What does this RES domain protein want from a nanobody?

The target is a RES domain-containing protein from Bacteroidota, and the sequence here may be only one domain of it. RES domains are best known as the toxin half of bacterial toxin-antitoxin systems. Everything below, poses and outcomes alike, is computed: these are predicted changes in binding, and nobody has measured them.

Target sequence: MAYSIIEQQTLDIDVFFKDRVKYIHVASAGGSLPKVISENDINNNAFSIFVESLPSLFEIEINPNLVDLIDLNPNDVDMYLADFVKMAKKGFYSYDKTQLGSFDNRFFHLVARPKGQNRLSIKNNINLLTIDNNLPDDFKQFNLFKFCKKGL

The site mixes greasy and charged patches. Helices supply Asn65, Leu66, Asp68, Leu69, Lys146 and Phe147. Strands supply Phe107, His109, Gln141, Phe142 and Asn143. Loops add Asp71, Thr98, Gln99, Asn105, Pro136, Asp138 and Lys140.

The binder is a nanobody, numbered straight along the chain.

Starting nanobody: EVQLVESGGGLVQAGDSLRLSCTASGRTFSIKLVAWFRQAPGKEREFVSVIILSSGSTDYADSVRGRFSISADSAKNTVYLQMNSLKPEDTAVYYCAVPRFPVEDDREDEGAYKHWGQGTQVTVSS

Folding the sequences together gives this model.
Amino acid sequence: MAYSIIEQQTLDIDVFFKDRVKYIHVASAGGSLPKVISENDINNNAFSIFVESLPSLFEIEINPNLVDLIDLNPNDVDMYLADFVKMAKKGFYSYDKTQLGSFDNRFFHLVARPKGQNRLSIKNNINLLTIDNNLPDDFKQFNLFKFCKKGL
Amino acid sequence: EVQLVESGGGLVQAGDSLRLSCTASGRTFSIKLVAWFRQAPGKEREFVSVIILSSGSTDYADSVRGRFSISADSAKNTVYLQMNSLKPEDTAVYYCAVPRFPVEDDREDEGAYKHWGQGTQVTVSS
Repeated sequence: MAYSIIEQQTLDIDVFFKDRVKYIHVASAGGSLPKVISENDINNNAFSIFVESLPSLFEIEINPNLVDLIDLNPNDVDMYLADFVKMAKKGFYSYDKTQLGSFDNRFFHLVARPKGQNRLSIKNNINLLTIDNNLPDDFKQFNLFKFCKKGL
Repeated sequence: EVQLVESGGGLVQAGDSLRLSCTASGRTFSIKLVAWFRQAPGKEREFVSVIILSSGSTDYADSVRGRFSISADSAKNTVYLQMNSLKPEDTAVYYCAVPRFPVEDDREDEGAYKHWGQGTQVTVSS
């Protein structure tokens, strides 16, 4: 069973997957998800529970382009960043939807990423989705759906 | 917060020229590129042109390449779209737009753009 359209419209879903080089976290922010991701609901829900047990081992870097959005109120900045910083400290490249309030908009941006040469390595029984194309790891926005096509 | 206002639209004859302006106000220091889009009645909004403010680099939809020219006056916080050799199929509401975050690929995709003007009508009669 996939995440339903109602679930996607009403929930901020924490989605986890890999590309060829990195572990990825995406906040859906009430927007549509690529079909290959939304169909992975069972494994994603199980993995989300596991992620809470991971230690915060990584130094991180925050997207400098967020200044226009979140510099106006320091308390709001910290609250906005908290979940993305948590994921990056656990070793995930953590992305948010760029256009909030638009269900069909497909653009996302990196909020926080781990720094350094160390990479997250996870050994468990949960089969995490792996996509064939690497997501951009710079701080520019991109169309997530172009990287998450089925049958590439 | 960024606000965009288009101006310069009107009714013209085929073959005429028209110059549109897009004036930005508010937090304009964050604007790195400006695009023009247009929407004809009953059609989806389509990309027209883009300018990268730092480099002056420009791009155009194939349907307008060679006829339209985009330029910027940073002192006035204004981007211009010079439209020459106008055709009836250029009839549309023209919008300027800026993205919230830098975009490199997909500058033609309206989904990359956060801030939009109200639009200015261009009507080209045959």

Its modelled contacts come mostly from the long CDR3 loop. Phe101 sits against the target's Asn65, Leu66, Thr98, His109 and Gln141, Glu104 forms a salt bridge with Lys140, and Asp106 forms another with Lys146. The backbones of Phe101, Pro102 and Ala112 hydrogen-bond to Gln141. Each mutant below is compared with the best design up to that point, the current lead.

The first mutant combined S30N in CDR1 with R100K in CDR3. The pair was predicted to be strongly harmful, so the starting design remained the current lead. Ser30 had no steady target contact, while Arg100 lay on Leu69 and its side chain hydrogen-bonded to the backbone of Thr98. The mutant's predicted placement was too uncertain to read contacts from, so they can't say which mutation did the damage.

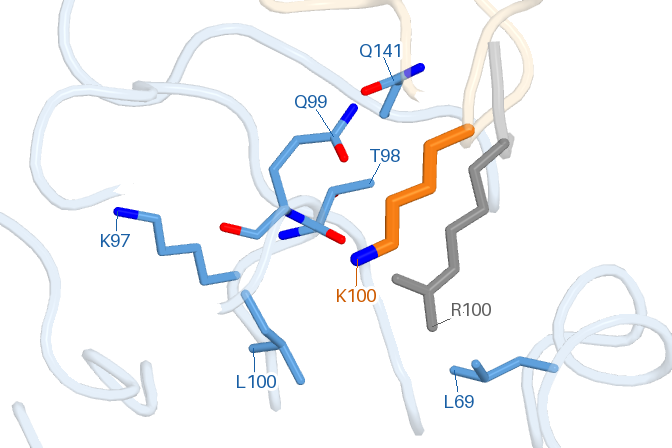
R100K laid onto the earlier design's pose, near Leu69, Thr98 and Gln99 of the target; old side chain gray, new one orange, target residues blue. The close-ups each come from a single predicted structure, whose polar contacts are dashed; the text follows the consensus of the predictions, so the two can differ.

Next came F101W and A112P, both in CDR3. Together they were predicted to impair binding severely, and neither was kept. Phe101 filled the patch around Leu66 and His109, while Ala112 touched Phe107 and used its backbone to bond with Gln141. No reliable pose came back. Proline restricts the backbone, which may have disturbed a stretch that relies on backbone bonding, but the larger Trp could equally be to blame.

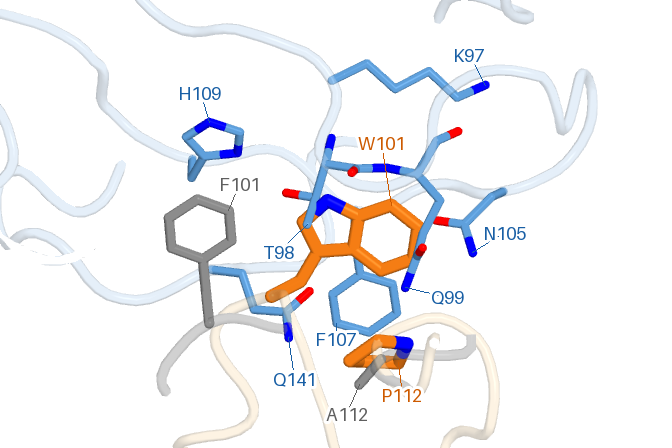
F101W and A112P laid onto the earlier design's pose, near Thr98, Phe107, His109 and Gln141 of the target.

Another mutant paired F29S in CDR1 with R107L in CDR3. Computed binding went down sharply, and the current lead was unchanged. Neither original residue had a steady contact with the target, and the mutant's placement was again unreliable. The contacts therefore offer no explanation. Losing a large aromatic from CDR1 might have unsettled the nanobody's own loop, but that is only a guess.

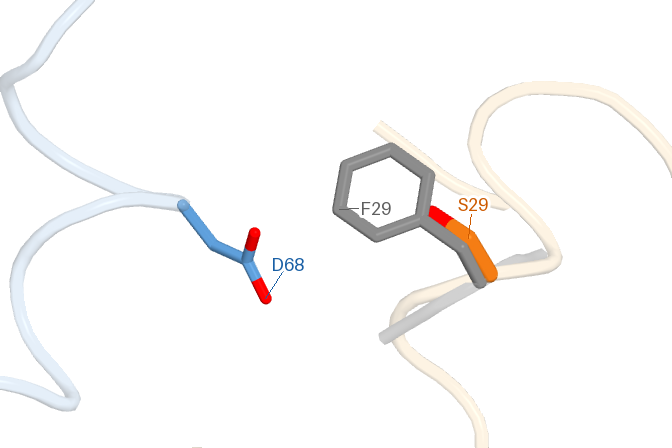
F29S laid onto the earlier design's pose, near Asp68 of the target.

R27Y in CDR1 was then tried with F101H in CDR3. This mutant too was predicted to be badly harmful, and the starting design stayed in front. Arg27 had only grazed Asp68, whereas Phe101 was a central contact. No dependable pose emerged for either new residue. Histidine is more polar than phenylalanine, so it was probably a poorer match for greasy Leu66, though R27Y may have contributed.

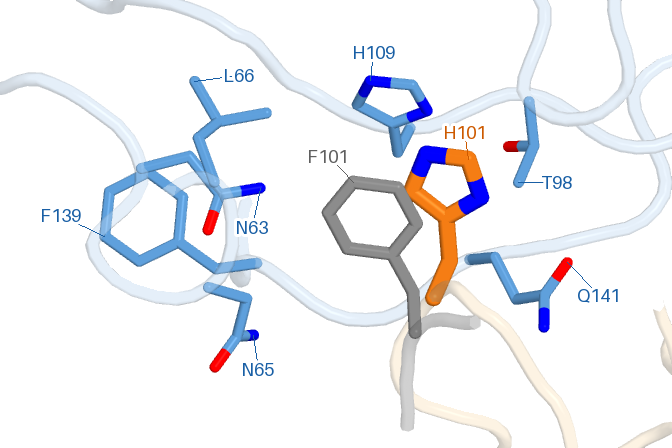
F101H laid onto the earlier design's pose, near Asn65, Leu66, Thr98, His109 and Gln141 of the target.

The following mutant made two CDR3 mutations, R100L and E104Y. The pair was predicted to improve binding, and both became part of the current lead. Leu100 gave up the arginine's contact with Leu69 and its hydrogen bond, resting on Thr98 instead. Tyr104 traded the salt bridge with Lys140 for contacts with Pro136, Asp138, Phe142 and Phe147, plus backbone hydrogen bonding with Gln141. An aromatic side chain plausibly suits that patch better than an acid, but the two mutations weren't separated.

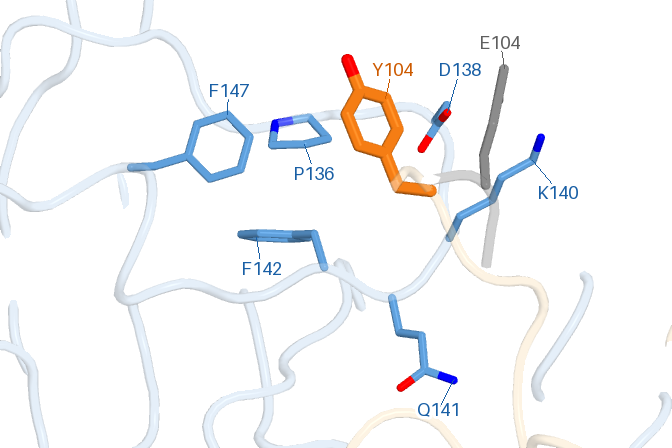
E104Y, near Pro136, Asp138, Lys140, Phe142 and Phe147 of the target.

Y104W and D109E went in together, both in CDR3. Binding was predicted to diminish greatly, so Tyr104 and Asp109 stayed. Trp104 held on to Pro136 and Phe147 but lost Asp138 and Phe142. Glu109 kept Phe107 and even gained a salt bridge with Lys146 and a hydrogen bond to Asn143. Elsewhere, Arg27 lost a hydrogen bond to the backbone of Asp68. The bulkier Trp may simply have fitted less well, and the extra polar contacts didn't rescue the mutant.

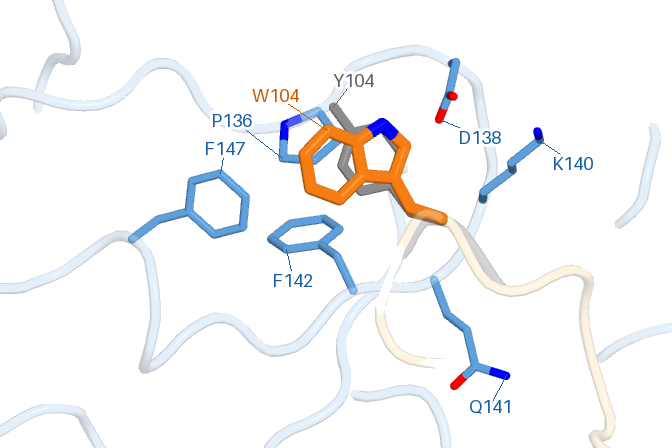
Y104W, near Pro136, Asp138, Phe142 and Phe147 of the target.

Then came S54D in CDR2 and R107E in CDR3. The combination was predicted to be helpful, and both mutations joined the current lead. Neither position had a steady target contact before or after. Both changes make the nanobody more negative, but nothing in the contacts shows why that should help, or which mutation mattered.

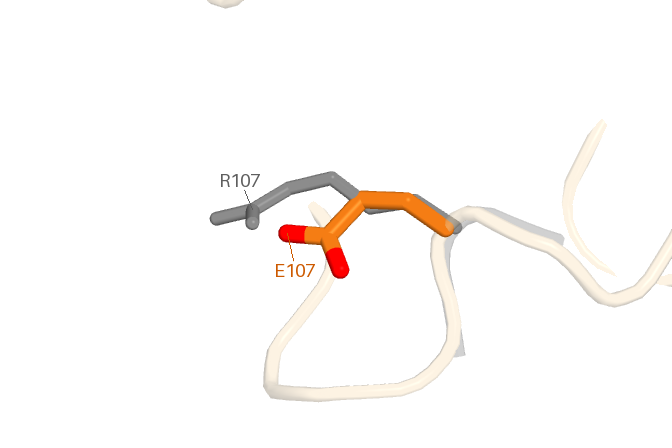
R107E, with no target residue close enough to be drawn.

L100V and P102R were the next pair in CDR3. Computed binding went down, though less drastically than in the worst mutants, and the current lead kept Leu100 and Pro102. Val100 shifted from Thr98 to Leu69. Arg102 kept its backbone bonding with Gln141 but lost Asn65, and it placed a positive charge close to Lys140. That repulsion is a likely cost, although L100V could also have played a part.

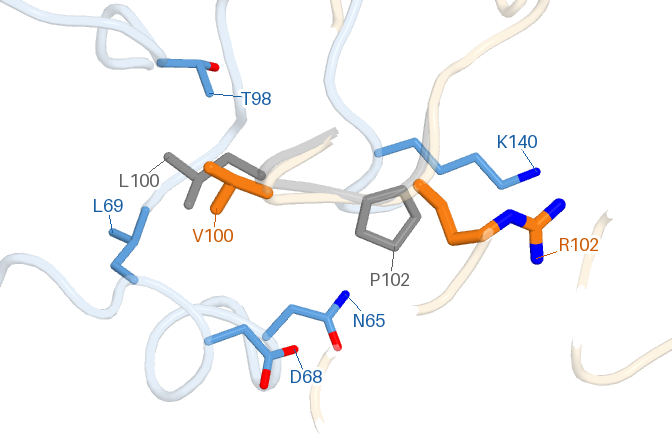
P102R and L100V, near Asn65, Leu69, Thr98 and Lys140 of the target.

F101W returned, this time with G111S. The mutant was predicted to be strongly harmful, so Phe101 and Gly111 remained. On paper little was lost: Trp101 kept every contact of Phe101, which by now included Leu69, and added Ile70. Ser111 kept the backbone hydrogen bonds to Gln99 and Asn105. The contacts don't account for the drop. Trp's extra bulk may be a strain here, but G111S clouds the picture.

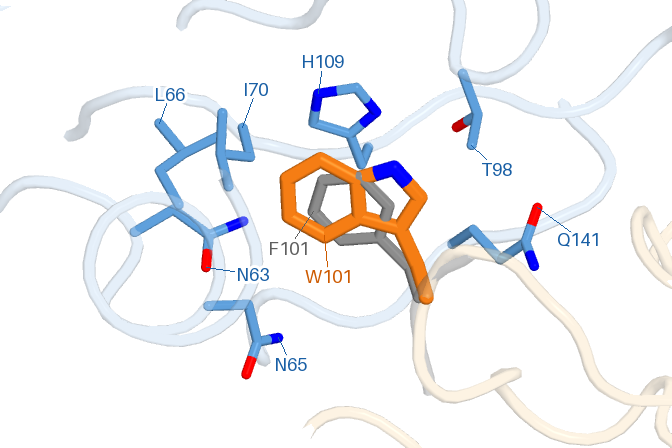
F101W, near Asn65, Leu66, Ile70, His109 and Gln141 of the target.

D109E also came back, now alongside K114F. Together they were predicted to impair binding heavily, and neither was adopted. Asp109 had rested on Phe107 and Lys114 on Gln99, but the mutant gave no trustworthy placement for their replacements. Phe is greasy and uncharged, so it may have been a poor partner for polar Gln99. The longer Glu109 can't be ruled out as the cause.

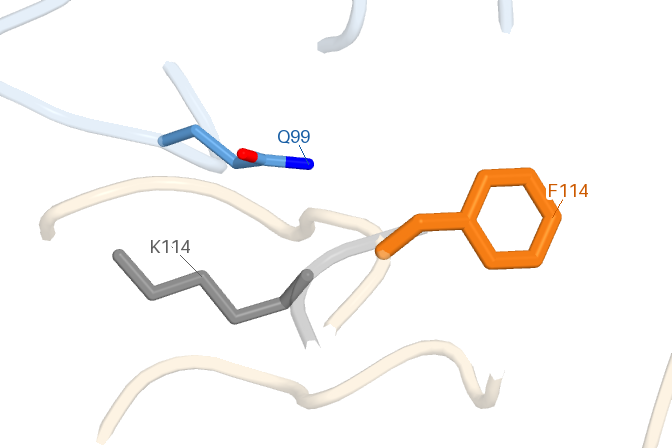
K114F laid onto the earlier design's pose, near Gln99 of the target.

Two more CDR3 mutations followed, F101L and K114R. The pair was predicted to boost binding, and both entered the current lead. Leu101 touched the same residues as Phe101 (Asn65, Leu66, Leu69, Thr98, His109 and Gln141) and kept the backbone hydrogen bond to Gln141. Arg114 stayed on Gln99. With the contact list unchanged, the gain isn't explained by new contacts. Perhaps the smaller, still greasy Leu sat more comfortably.

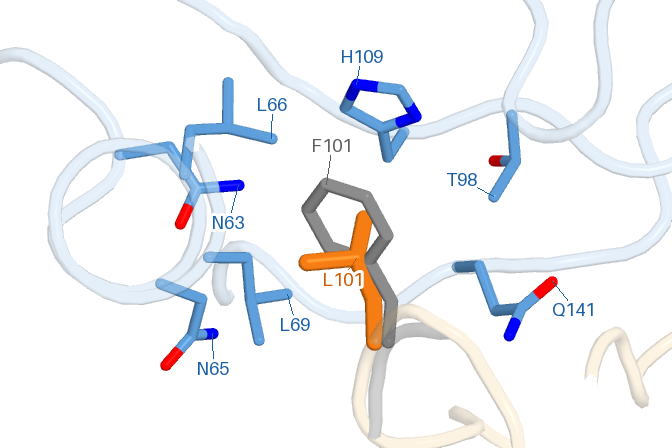
F101L, near Asn65, Leu66, Leu69, Thr98, His109 and Gln141 of the target.

F29Y in CDR1 was combined with Y104E in CDR3. This was predicted to be very harmful, so Phe29 and Tyr104 stayed put. Tyr29 lost a slight touch on Asp68. Glu104 formed a salt bridge with Lys140, but it gave up Pro136, Phe142, Phe147 and the backbone bonding with Gln141. It also sat near Asp138, where two negative charges should repel, which is a plausible reason for the loss.

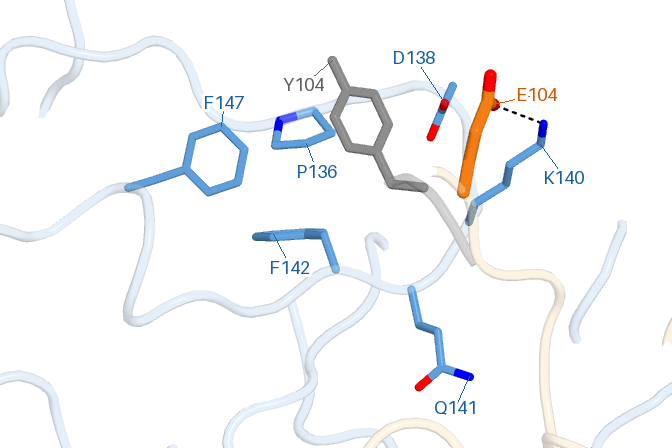
Y104E, near Pro136, Asp138, Lys140, Phe142 and Phe147 of the target.

P99T and R114K were then made together in CDR3. The change was predicted to be harmless but no better, so the current lead kept Pro99 and Arg114. Thr99 gained a hydrogen bond to Gln141, while Lys114 touched Gln99 only lightly. Leu100 lost Thr98, and Leu101 lost Leu66. The new polar contact may have been offset by this looser packing.

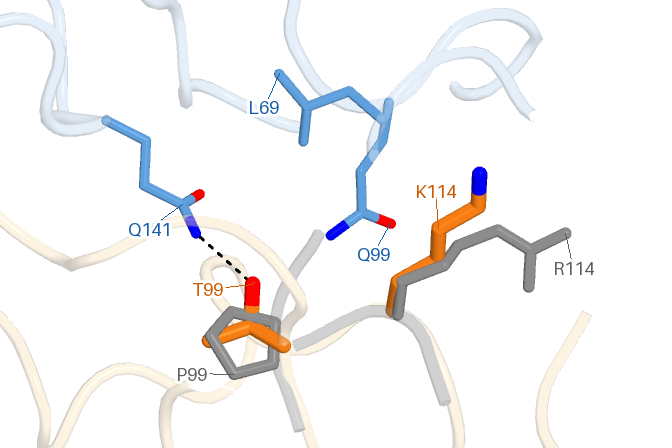
R114K and P99T, near Leu69, Gln99 and Gln141 of the target.

Another mutant combined F29S with L101F, restoring the earlier Phe at 101. It was predicted to diminish binding, and the current lead retained Leu101. Phe101 made the same contacts as Leu101, and Leu100 even gained Leu69. Ser29 lost only the faint touch on Asp68. The contacts don't explain the drop. The bulkier Phe may be slightly less comfortable, but F29S is an equally open suspect.

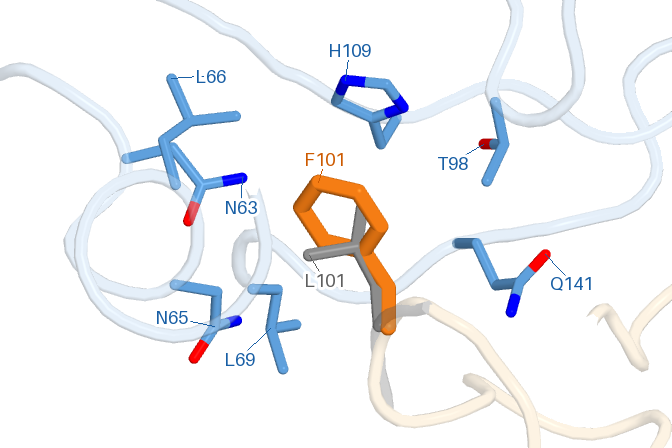
L101F, near Asn65, Leu66, Leu69, Thr98, His109 and Gln141 of the target.

P102E was tested with A112T. Computed binding went down steeply, and both mutations were dropped. Glu102 still touched Lys140 and kept its backbone bonding with Gln141, but it lost Asn65. Thr112 kept all of Ala112's contacts. Away from the mutations, Tyr104 lost Asp138, and the nanobody's Glu1 came close to Asp71. Repulsion between those two acids may have added to the cost.

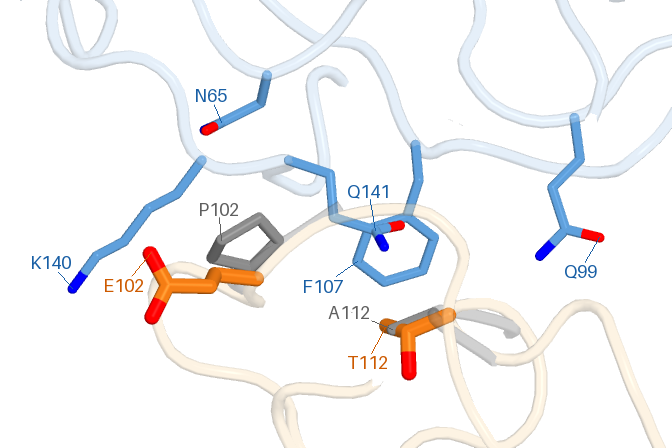
A112T and P102E, near Asn65, Phe107, Lys140 and Gln141 of the target.

The best design overall was therefore the lead carrying S54D, R100L, F101L, E104Y, R107E and K114R, predicted to bind far better than the starting nanobody.

Final nanobody: EVQLVESGGGLVQAGDSLRLSCTASGRTFSIKLVAWFRQAPGKEREFVSVIILDSGSTDYADSVRGRFSISADSAKNTVYLQMNSLKPEDTAVYYCAVPLLPVYDDEEDEGAYRHWGQGTQVTVSS

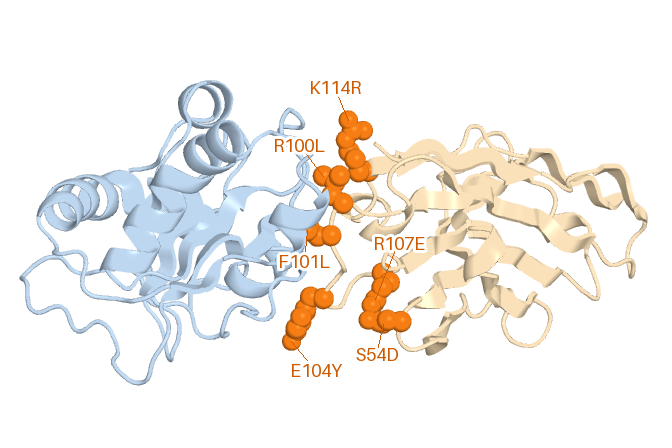
The whole final complex, target pale blue and nanobody pale orange, with the side chains that differ from the start as orange spheres.

So what does this target want? The predictions favor a CDR3 that carries nearly the whole interface. Position 101 needs a medium-sized greasy side chain against Leu66 and Leu69: Leu looked best, Phe was workable, and mutants with Trp or His did badly. Position 104 favors Tyr beside Pro136, Phe142 and Phe147, with Trp and Glu both in poor mutants. Pro102 is worth keeping next to Asn65 and Lys140, since mutants with either charge there lost out, and Arg brings repulsion. Leu suits position 100, and a positive side chain suits 114, where Arg and Lys looked similar. Asp106 pairs with Lys146 and was never varied. Asp109, Gly111 and Ala112 are best left alone, because every mutant that changed them fell back. The acids at 54 and 107 came with a gain that the contacts don't explain. Since almost all mutations were made in pairs, treat each of these as a lean, not a proof.